Nanobody variants against a polymerase nucleotidyl transferase domain-containing protein

Target, a polymerase nucleotidyl transferase domain-containing protein: MERKNHIVLPKDKIAEFCKRHHIRKLSLFGSCLHGDFGPESDIDLLVEFEPEHIPGLITLSGMEIELSEIIGRNVDLRTPEDLSRYFRKEVVESAEVQYVQ

Starting nanobody binder, numbered sequentially along the chain: ELQLVESGGGLVQAGGSLTVSCAASGRTDDIATMGWSRQAPGKERELVAGIKRSGSTDYADTVKGRFTISRDNAKNTLYLQMNSLKPEDTAMYYCAARAADGGASNYRYWGQGTQVTVSG

A model of the two together, with the target as the first chain:
């Protein structure tokens, strides 16, 4: 399937961010992978942390702010556990990987 | 259409205690996390306490040891017990929730807030 609407993420800055925050895997999901993504849309990112470095909600909120500055768009970080159990498998399987350890 | 209504704010003396509550109604089965944010005059809104569906909690350093967040999932009610209050805790306190979404959009819901004023 040809991608018509997408965002290009700064891969080197994303990799550096992931290493600093002990992120094992970071993926795009949601509207940015489909034709209804617009210039006002938030960037939905699925994040998987190293098991012994899982941050709390306050720290995760700070990561959203930092990553939004890196990307230049508002970022919404979700863990797999934050997804509805009814959609989790589909979202995880269809997400577009941007960084993996 | 998740709705959040805060209550329990008021005026309290420094060193005192106060509990604020947040009643959630409507589409409550999709709530993944809840939390309390606050906004003092001239300051940005900050998240001070959060709780995951699992019951795991997290706190900002400025309130750690003094504030306790809890959630009654059966009643869809969030609580913030605030002890050892300081004038710096004076703020509008907002209940917040994030929906458990299948990836289409990020839902963040906010209540209208309840004022906590700490004198002295």
């Amino acid at each position: 399937m040809e991608r018509k609407n997408h965002i290009v993420l700064p891969k080197d800055k994303i990799a550096e961010f992931c290493k600093r925050h002990h992120i094992r895997k970071l993926s795009l999901f949601g509207s940015c992978l489909h034709g209804d993504f617009g210039p006002e849309s938030d960037i939905d990112l699925l994040v998987e942390f190293e098991p012994e470095h899982i941050p709390g909600l306050i720290t995760l909120s700070g990561m959203e702010i930092e990553l939004s500055e890196i990307i230049g768009r508002n970022v919404d970080l979700r863990t797999p556990e934050d997804l509805s159990r009814y959609f989790r498998k589909e979202v995880v399987e269809s997400a577009e990987v941007q960084y993996v350890q | 259409e998740l709705q959040l209504v805060e209550s329990g704010g008021g005026l309290v003396q420094a060193g005192g205690s106060l509990t604020v509550s947040c009643a959630a109604s409507g589409r409550t089965d999709d709530i993944a996390t809840m939390g309390w944010s606050r906004q003092a005059p001239g300051k940005e809104r900050e998240l001070v306490a959060g709780i995951k569906r699992s019951g795991s909690t997290d706190y900002a350093d400025t309130v750690k040891g003094r504030f306790t967040i809890s959630r009654d999932n059966a009643k869809n009610t969030l609580y913030l017990q605030m002890n050892s209050l300081k004038p710096e805790d004076t703020a509008m306190y907002y209940c917040a929730a994030r929906a458990a979404d299948g990836g289409a959009s990020n839902y963040r819901y906010w209540g209208q807030g309840t004022q906590v004023t700490v004198s002295g």

All structures and binding effects described here were predicted by computation, and none was measured.

The first candidate carried G to S at position 50 in the binder's CDR2 loop and N to D at position 106 in CDR3, which yielded a looser predicted binder. The mutations added a small hydroxyl side chain and a negative charge. Neither this candidate nor the starting nanobody could be placed reliably on the target, so contacts offered no explanation. The starting nanobody remained the parent sequence.

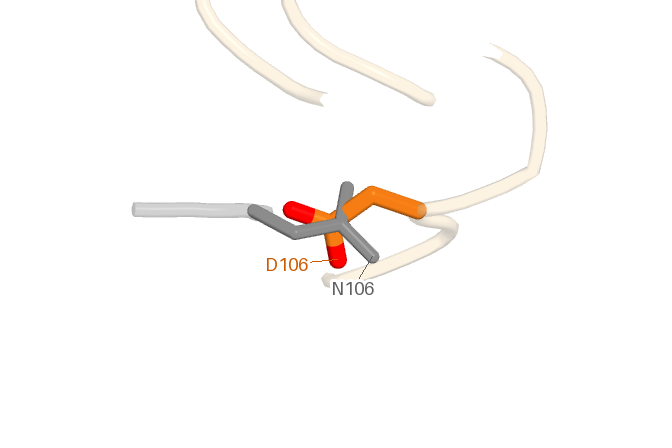
N to D at position 106, with no target residue near enough to draw; close-ups show old side chains in gray, new ones in orange and target residues in blue. Dashes in these pictures mark polar contacts in a single prediction; the discussion ignores those that don't recur across predictions.

K to R at position 52 in CDR2, with G to P at position 102 in CDR3, was worth a look because it greatly improved predicted binding. The nanobody now took up a defined pose. Its R52 lay against target L57 and formed a salt bridge with target D82, while its P102 sat among the target's hydrophobic F29, L83, F87 and V91. Arginine offers a broad, flat charged group suited to both packing and pairing with a carboxylate, and proline supplies a nonpolar ring while stiffening a loop. Either could have driven the gain, and both entered the parent sequence.

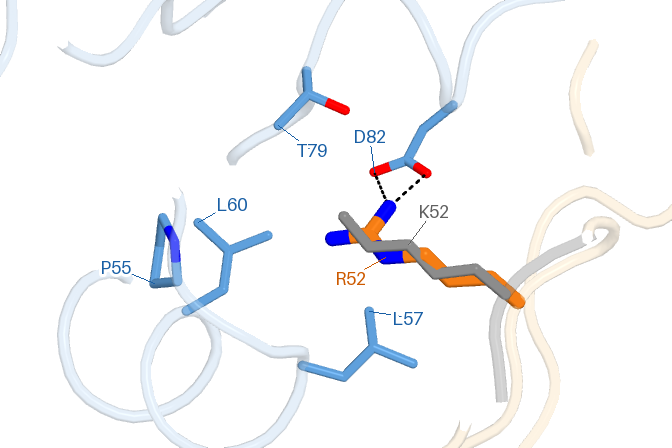
K to R at position 52, with target P55, L57, L60, T79 and D82.

T to G at position 33 in CDR1, together with R to N at position 52, probably impaired binding, according to the model. Both original residues had rested against target L57, which their replacements only grazed. The short, neutral asparagine also gave up the salt bridge to target D82. Binder R53 gained a hydrogen bond to the backbone of target E81 but approached the like-charged target R88, and binder R108 lost its bond to the backbone of target V75. The parent sequence was kept.

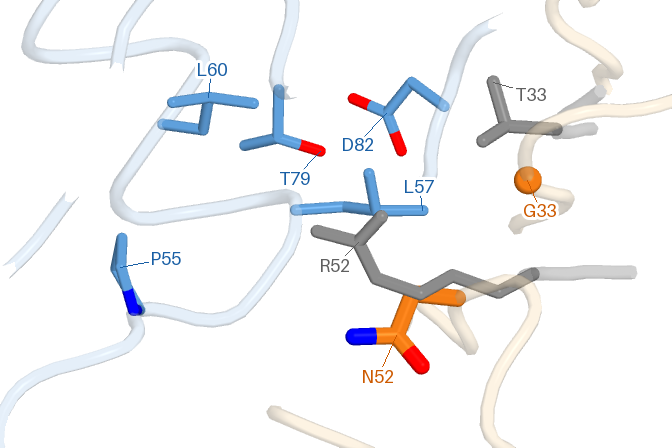
T to G at position 33 and R to N at position 52, with target residues including L57 and D82.

The candidate with D to M at position 58 in CDR2 and R to K at position 108 in CDR3 looked like a far worse predicted binder than the parent sequence. Binder D58 had packed against target G56 and I58 and hydrogen-bonded to the backbone of target L57 and I58, a polar role that methionine is poorly equipped to fill. Binder R108 had bonded to the backbone of target V75. No reliable pose remained, and the two mutations' effects could not be separated.

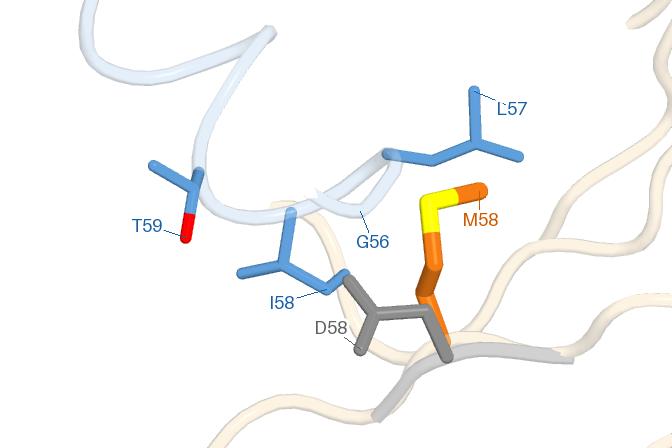
D to M at position 58, overlaid on the parent pose beside target G56, L57, I58 and T59.

The binder was altered by D to Y at position 58 and S to Y at position 105 in CDR3, and its predicted grip was greatly loosened. Binder S105 had made no lasting contact, whereas D58 had held the backbone of target L57 and I58. Replacing that compact carboxylate with a bulky ring seemed the likelier cause, although the model found no trustworthy arrangement in which to check this.

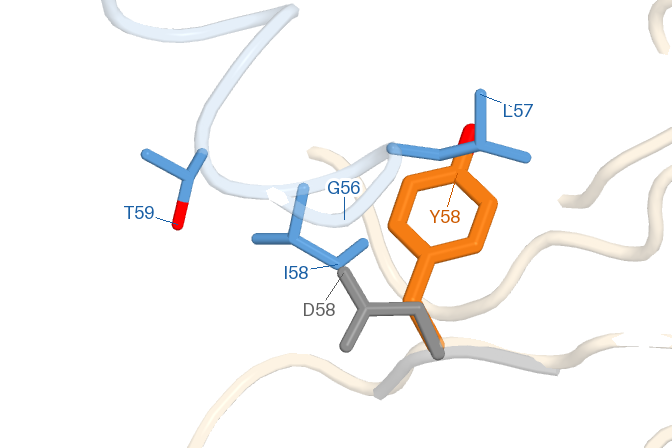
D to Y at position 58, overlaid on the parent pose beside target G56, L57, I58 and T59.

R to Y at position 108, applied alone, yielded a looser predicted binder. The hydrogen bond to the backbone of target V75 disappeared, and the tyrosine merely brushed target E64. New packing between binder D58 and target L57 did not make up the difference. With the target's acidic D42, E64 and D76 nearby, this site appeared better suited to a long, positive hydrogen-bond donor than to a neutral ring.

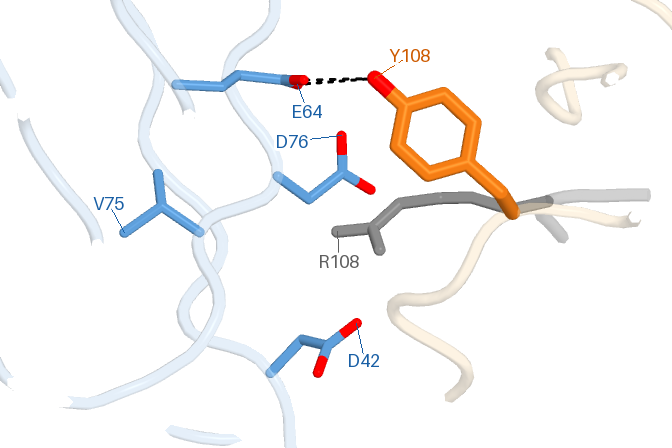
R to Y at position 108, with target D42, E64, V75 and D76.

G to Y at position 103 in CDR3 merited a look because it improved predicted binding. The glycine had made no consistent contact, but the tyrosine packed against target F87 and E90 and hydrogen-bonded to the latter. Its ring plausibly extended the nonpolar contact begun by neighboring binder P102. A close approach between two positive charges, binder R98 and target R78, also went away. Y103 joined the parent sequence.

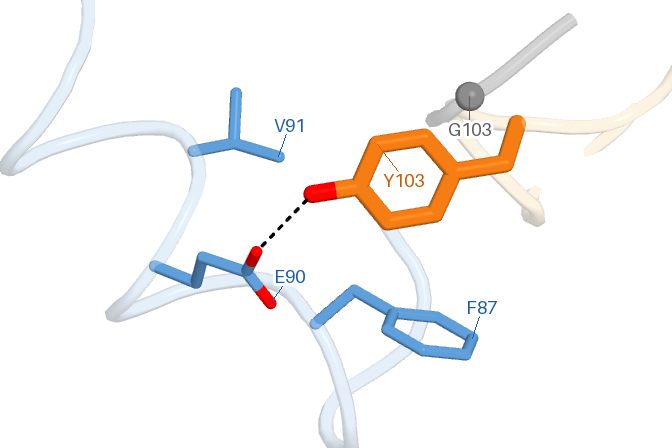
G to Y at position 103, with target F87, E90 and V91.

R to K at position 98 and Y to N at position 107, both in CDR3, probably made no difference to modelled binding. Binder K98 kept the salt bridge to target E64, added one to target D76 and bonded to the backbone of target L77, though it lay near the positive target R78. Binder N107 exchanged packing on target D76 and R78 for a hydrogen bond to D76. Further along, binder Y103 reached target G30 but lost its bond to target E90, and binder P102 left target V91. Gains and losses apparently balanced, and neither mutation was retained.

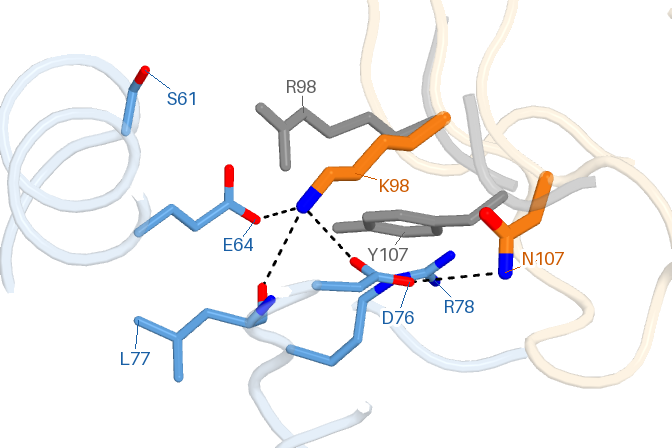
R to K at position 98 and Y to N at position 107, with target S61, E64, D76, L77 and R78.

The candidate with D to T at position 101 and Y to I at position 103, both in CDR3, looked like a worse predicted binder than the parent sequence. Threonine preserved the aspartate's packing against target F87, but isoleucine kept none of the tyrosine's contacts with target F87 and E90. This pointed tentatively to position 103, where a branched aliphatic side chain may have lacked the reach and flat face of a ring.

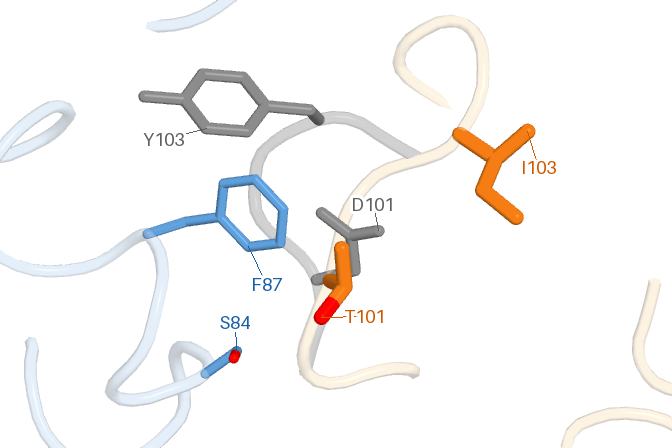
D to T at position 101 and Y to I at position 103, with the old binder overlaid on the new pose near target S84 and F87.

The binder was changed by D to Y at position 101 alone, which greatly loosened its predicted grip. The aspartate had rested on target F87. The tyrosine instead reached target F29, L83 and V91, and its backbone bonded to those of target D82 and S84. Its neighbors paid for this: binder A100 lost its backbone bond to target S84, P102 its contact with target V91, and Y103 its bond to target E90. The large ring seemed to have rearranged the loop, at a cost greater than the value of its own contacts.

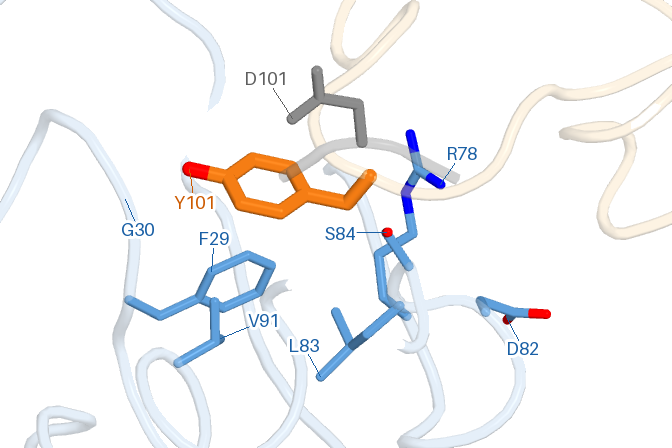
D to Y at position 101, with target residues including F29, D82, L83, S84 and V91.

P to T at position 102 and R to N at position 108 yielded a far looser predicted binder, with no dependable pose. In the parent sequence, binder P102 lay against target F87 and V91, and R108 by now formed salt bridges with target E64 and D76 besides its bond to target V75. Threonine is more polar and less constraining than proline, and asparagine is short and uncharged, so the pair may have undermined a hydrophobic and an electrostatic anchor at once.

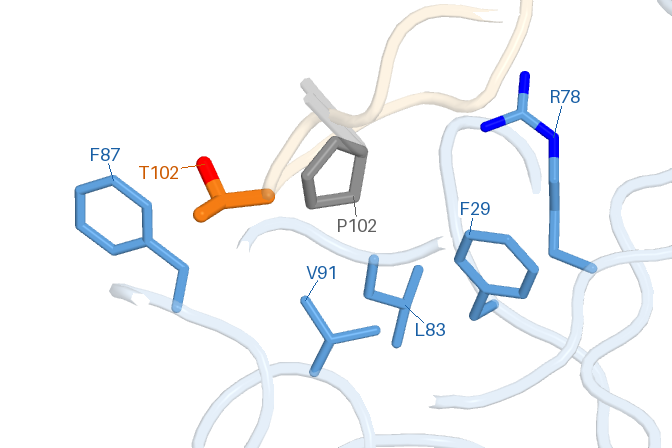
P to T at position 102, with target F29, R78, L83, F87 and V91.

Y to P at position 59 in CDR2, with D to G at position 101, was worth a look because it severely impaired predicted binding. Position 59 only skimmed target I58 before and after. Binder G101 lost touch with target F87, while P102 left target V91 and Y103 lost both its packing on target F87 and its bond to target E90. Glycine may have made CDR3 too flexible, although proline could also have strained the backbone beside binder D58.

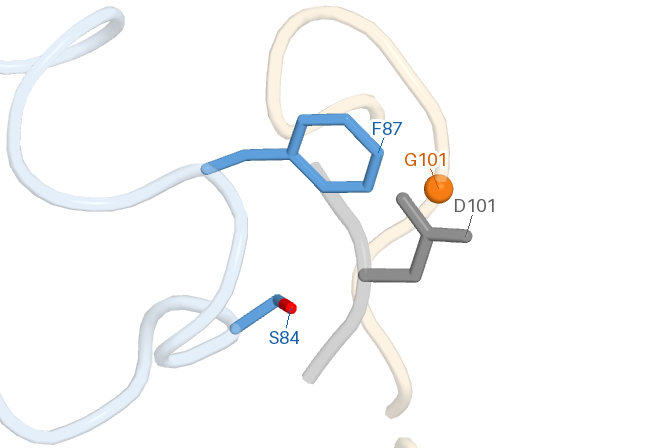
D to G at position 101, with target S84 and F87.

G to E at position 50 and R to Y at position 98 probably impaired binding, by a large margin in the prediction. Binder G50 had lain just within reach of the hydrophobic target L57, an unpromising place for a carboxylate. Tyrosine could not reproduce the salt bridge from binder R98 to target E64. Both explanations remained inferences, since the candidate had no well-defined position on the target.

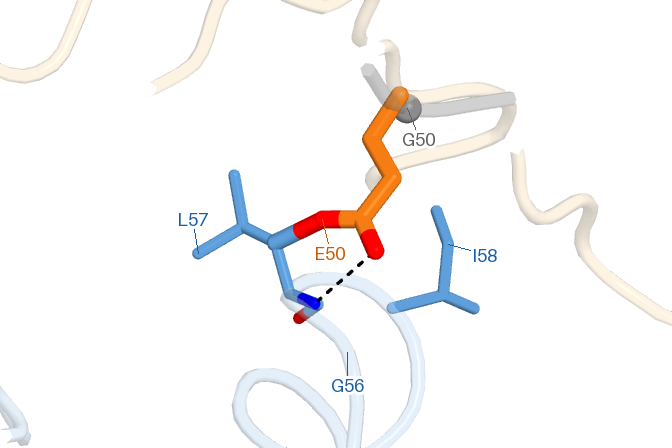
G to E at position 50, with target G56, L57 and I58.

The candidate with A to V at position 32 in CDR1 and D to T at position 58 looked like a far worse predicted binder than the parent sequence, and could not be placed with confidence. Binder A32 had sat against target D82, where valine may have been awkward. Threonine, though small and polar, lacks the carboxylate suited to the backbone of target L57 and I58. Methionine, tyrosine and threonine at binder position 58 had each accompanied loss of the pose, always alongside a second mutation.

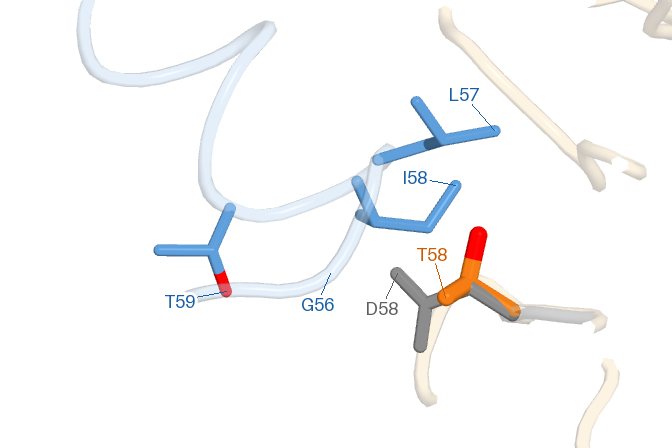
D to T at position 58, overlaid on the parent pose beside target G56, L57, I58 and T59.

The binder was altered by A to R at position 32 and Y to H at position 103, and its predicted grip was loosened. Binder R32 kept the packing against target D82 and added a hydrogen bond to its backbone. Binder H103 still touched target F87 and bonded to target E90, but no longer packed against that glutamate. The smaller ring or the cost of ordering a long arginine might have mattered, but the contacts did not clearly explain the decline.

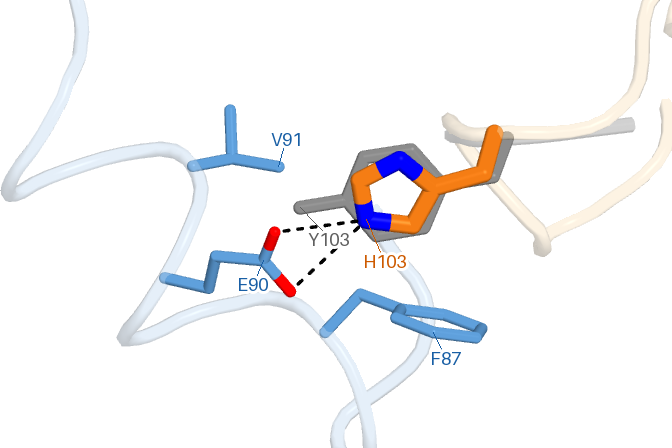
Y to H at position 103, with target F87, E90 and V91.

P to E at position 102 and R to K at position 108 yielded a much looser predicted binder, in a shifted pose. Binder K108 retained the salt bridges to target E64 and D76 but not the bond to target V75. Binder E102 held target F87 and lost V91. Binder A100 no longer bonded to target S84, which met binder D30 instead, and binder Y103 lost its packing on target F87 and its bond to target E90. A flexible, charged residue at the hydrophobic patch plausibly displaced the loop, though the lysine may have contributed.

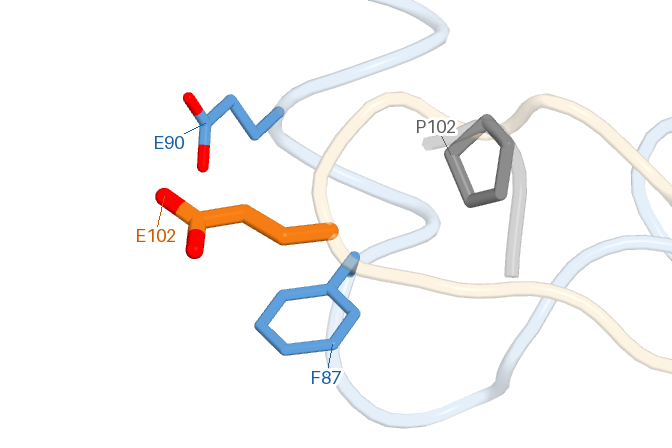
P to E at position 102, with the old binder overlaid on the new pose near target F87 and E90.

G to F at position 50 merited a look because it impaired predicted binding. Phenylalanine packed against target L57, which glycine had hardly reached, and binder R98 gained a hydrogen bond to target S61. These added contacts did not account for the result. Since the candidates carrying serine or glutamate here had also fared worse, the position may have had little room for a side chain.

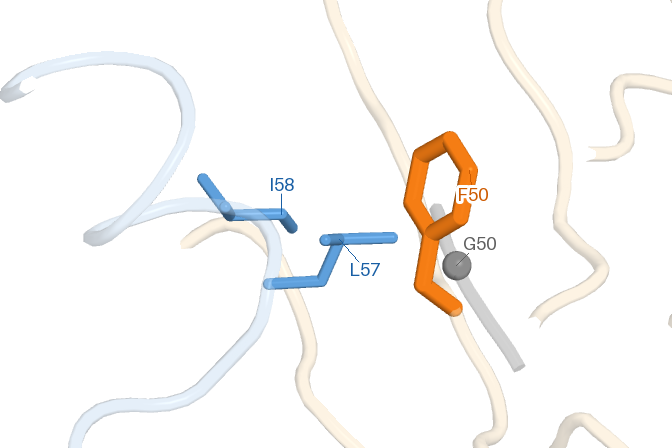
G to F at position 50, with target L57 and I58.

Y to V at position 59 and Y to T at position 107 probably improved binding, according to the model. Binder V59 grazed target I58 just as the tyrosine had, and T107 kept only light contact with target D76 and R78. Binder R98 now packed against target R78 despite their like charges, while P102 left target V91 and Y103 lost its bond to target E90. Removing a bulky ring may have let CDR3 settle differently, but the contacts gave no clear reason for the gain, and neither mutation was tested alone. Both entered the parent sequence.

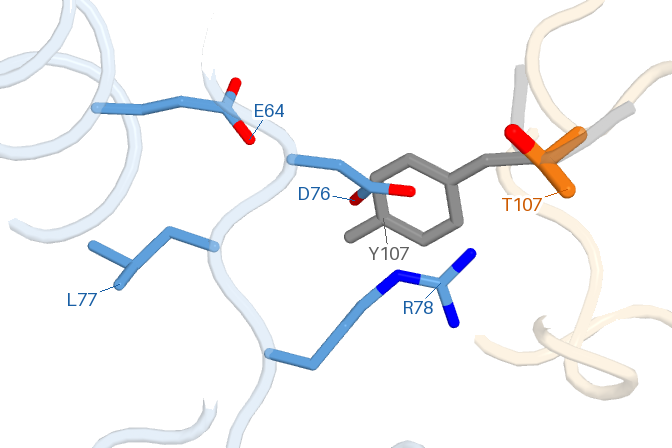
Y to T at position 107, with target E64, D76, L77 and R78.

The candidate with Y to F at position 103 and R to V at position 108 looked like a worse predicted binder than the new parent sequence. Phenylalanine matched the tyrosine's packing against target F87 and V91. Valine, however, gave up the arginine's salt bridges to target D42 and E64 and its bond to the backbone of target V75. That loss seemed the likelier cause, and a new hydrogen bond from binder R52 to target T79 did not offset it.

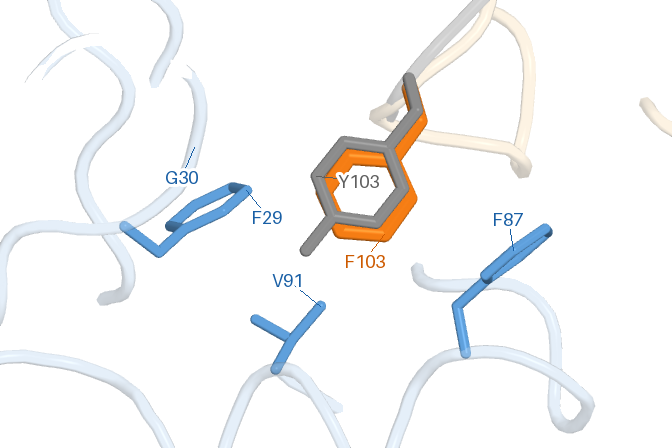
Y to F at position 103, with target F29, G30, F87 and V91.

The best design overall carried K to R at position 52, Y to V at 59, G to P at 102, G to Y at 103 and Y to T at 107. It was predicted to bind far better than the starting nanobody, with moderate confidence in the modelled interface.

Final sequence: ELQLVESGGGLVQAGGSLTVSCAASGRTDDIATMGWSRQAPGKERELVAGIRRSGSTDVADTVKGRFTISRDNAKNTLYLQMNSLKPEDTAMYYCAARAADPYASNTRYWGQGTQVTVSG

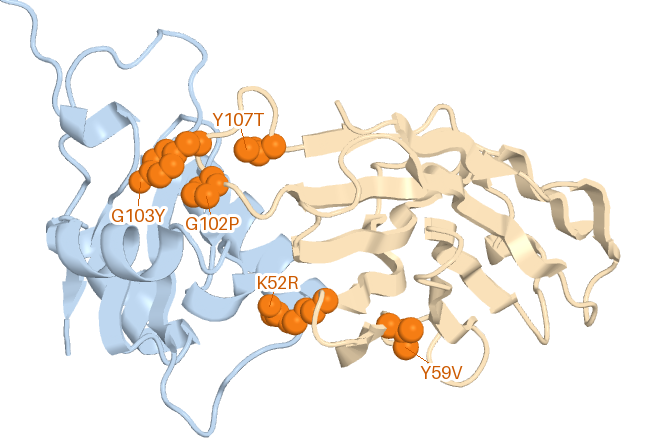
The whole final complex, with the target in pale blue, the binder in pale orange and the side chains that differ from the start as orange spheres.

The predictions favored a CDR3 that covered the target's hydrophobic F29, L83, F87 and V91 with a rigid proline at binder position 102 and an aromatic ring, preferably tyrosine, at 103. Binder D101 rested on target F87, and the backbones of binder A99 and A100 bonded to target R78 and S84. Facing the target's acidic D42, E64 and D76, they favored long, positive side chains at binder positions 98 and 108. Lysine was tolerated at 98 in one paired candidate, while arginine at 108 also reached the backbone of target V75.

Around target L57 and I58, the predictions favored aspartate at binder position 58 for backbone hydrogen bonds, with packing from binder T33 and framework L47, and glycine left at 50. Arginine at binder position 52 spanned target L57 and D82, with binder A32 also resting on that aspartate. The smaller valine and threonine at binder positions 59 and 107 were preferred to tyrosines as a pair. The predictions argued against bulky rings at 50 or 101 and a neutral residue at 108 and, less directly, against replacing binder R52, D58 or P102. Extra contacts made by one side chain did not reliably improve predicted binding, particularly when its neighbors lost theirs.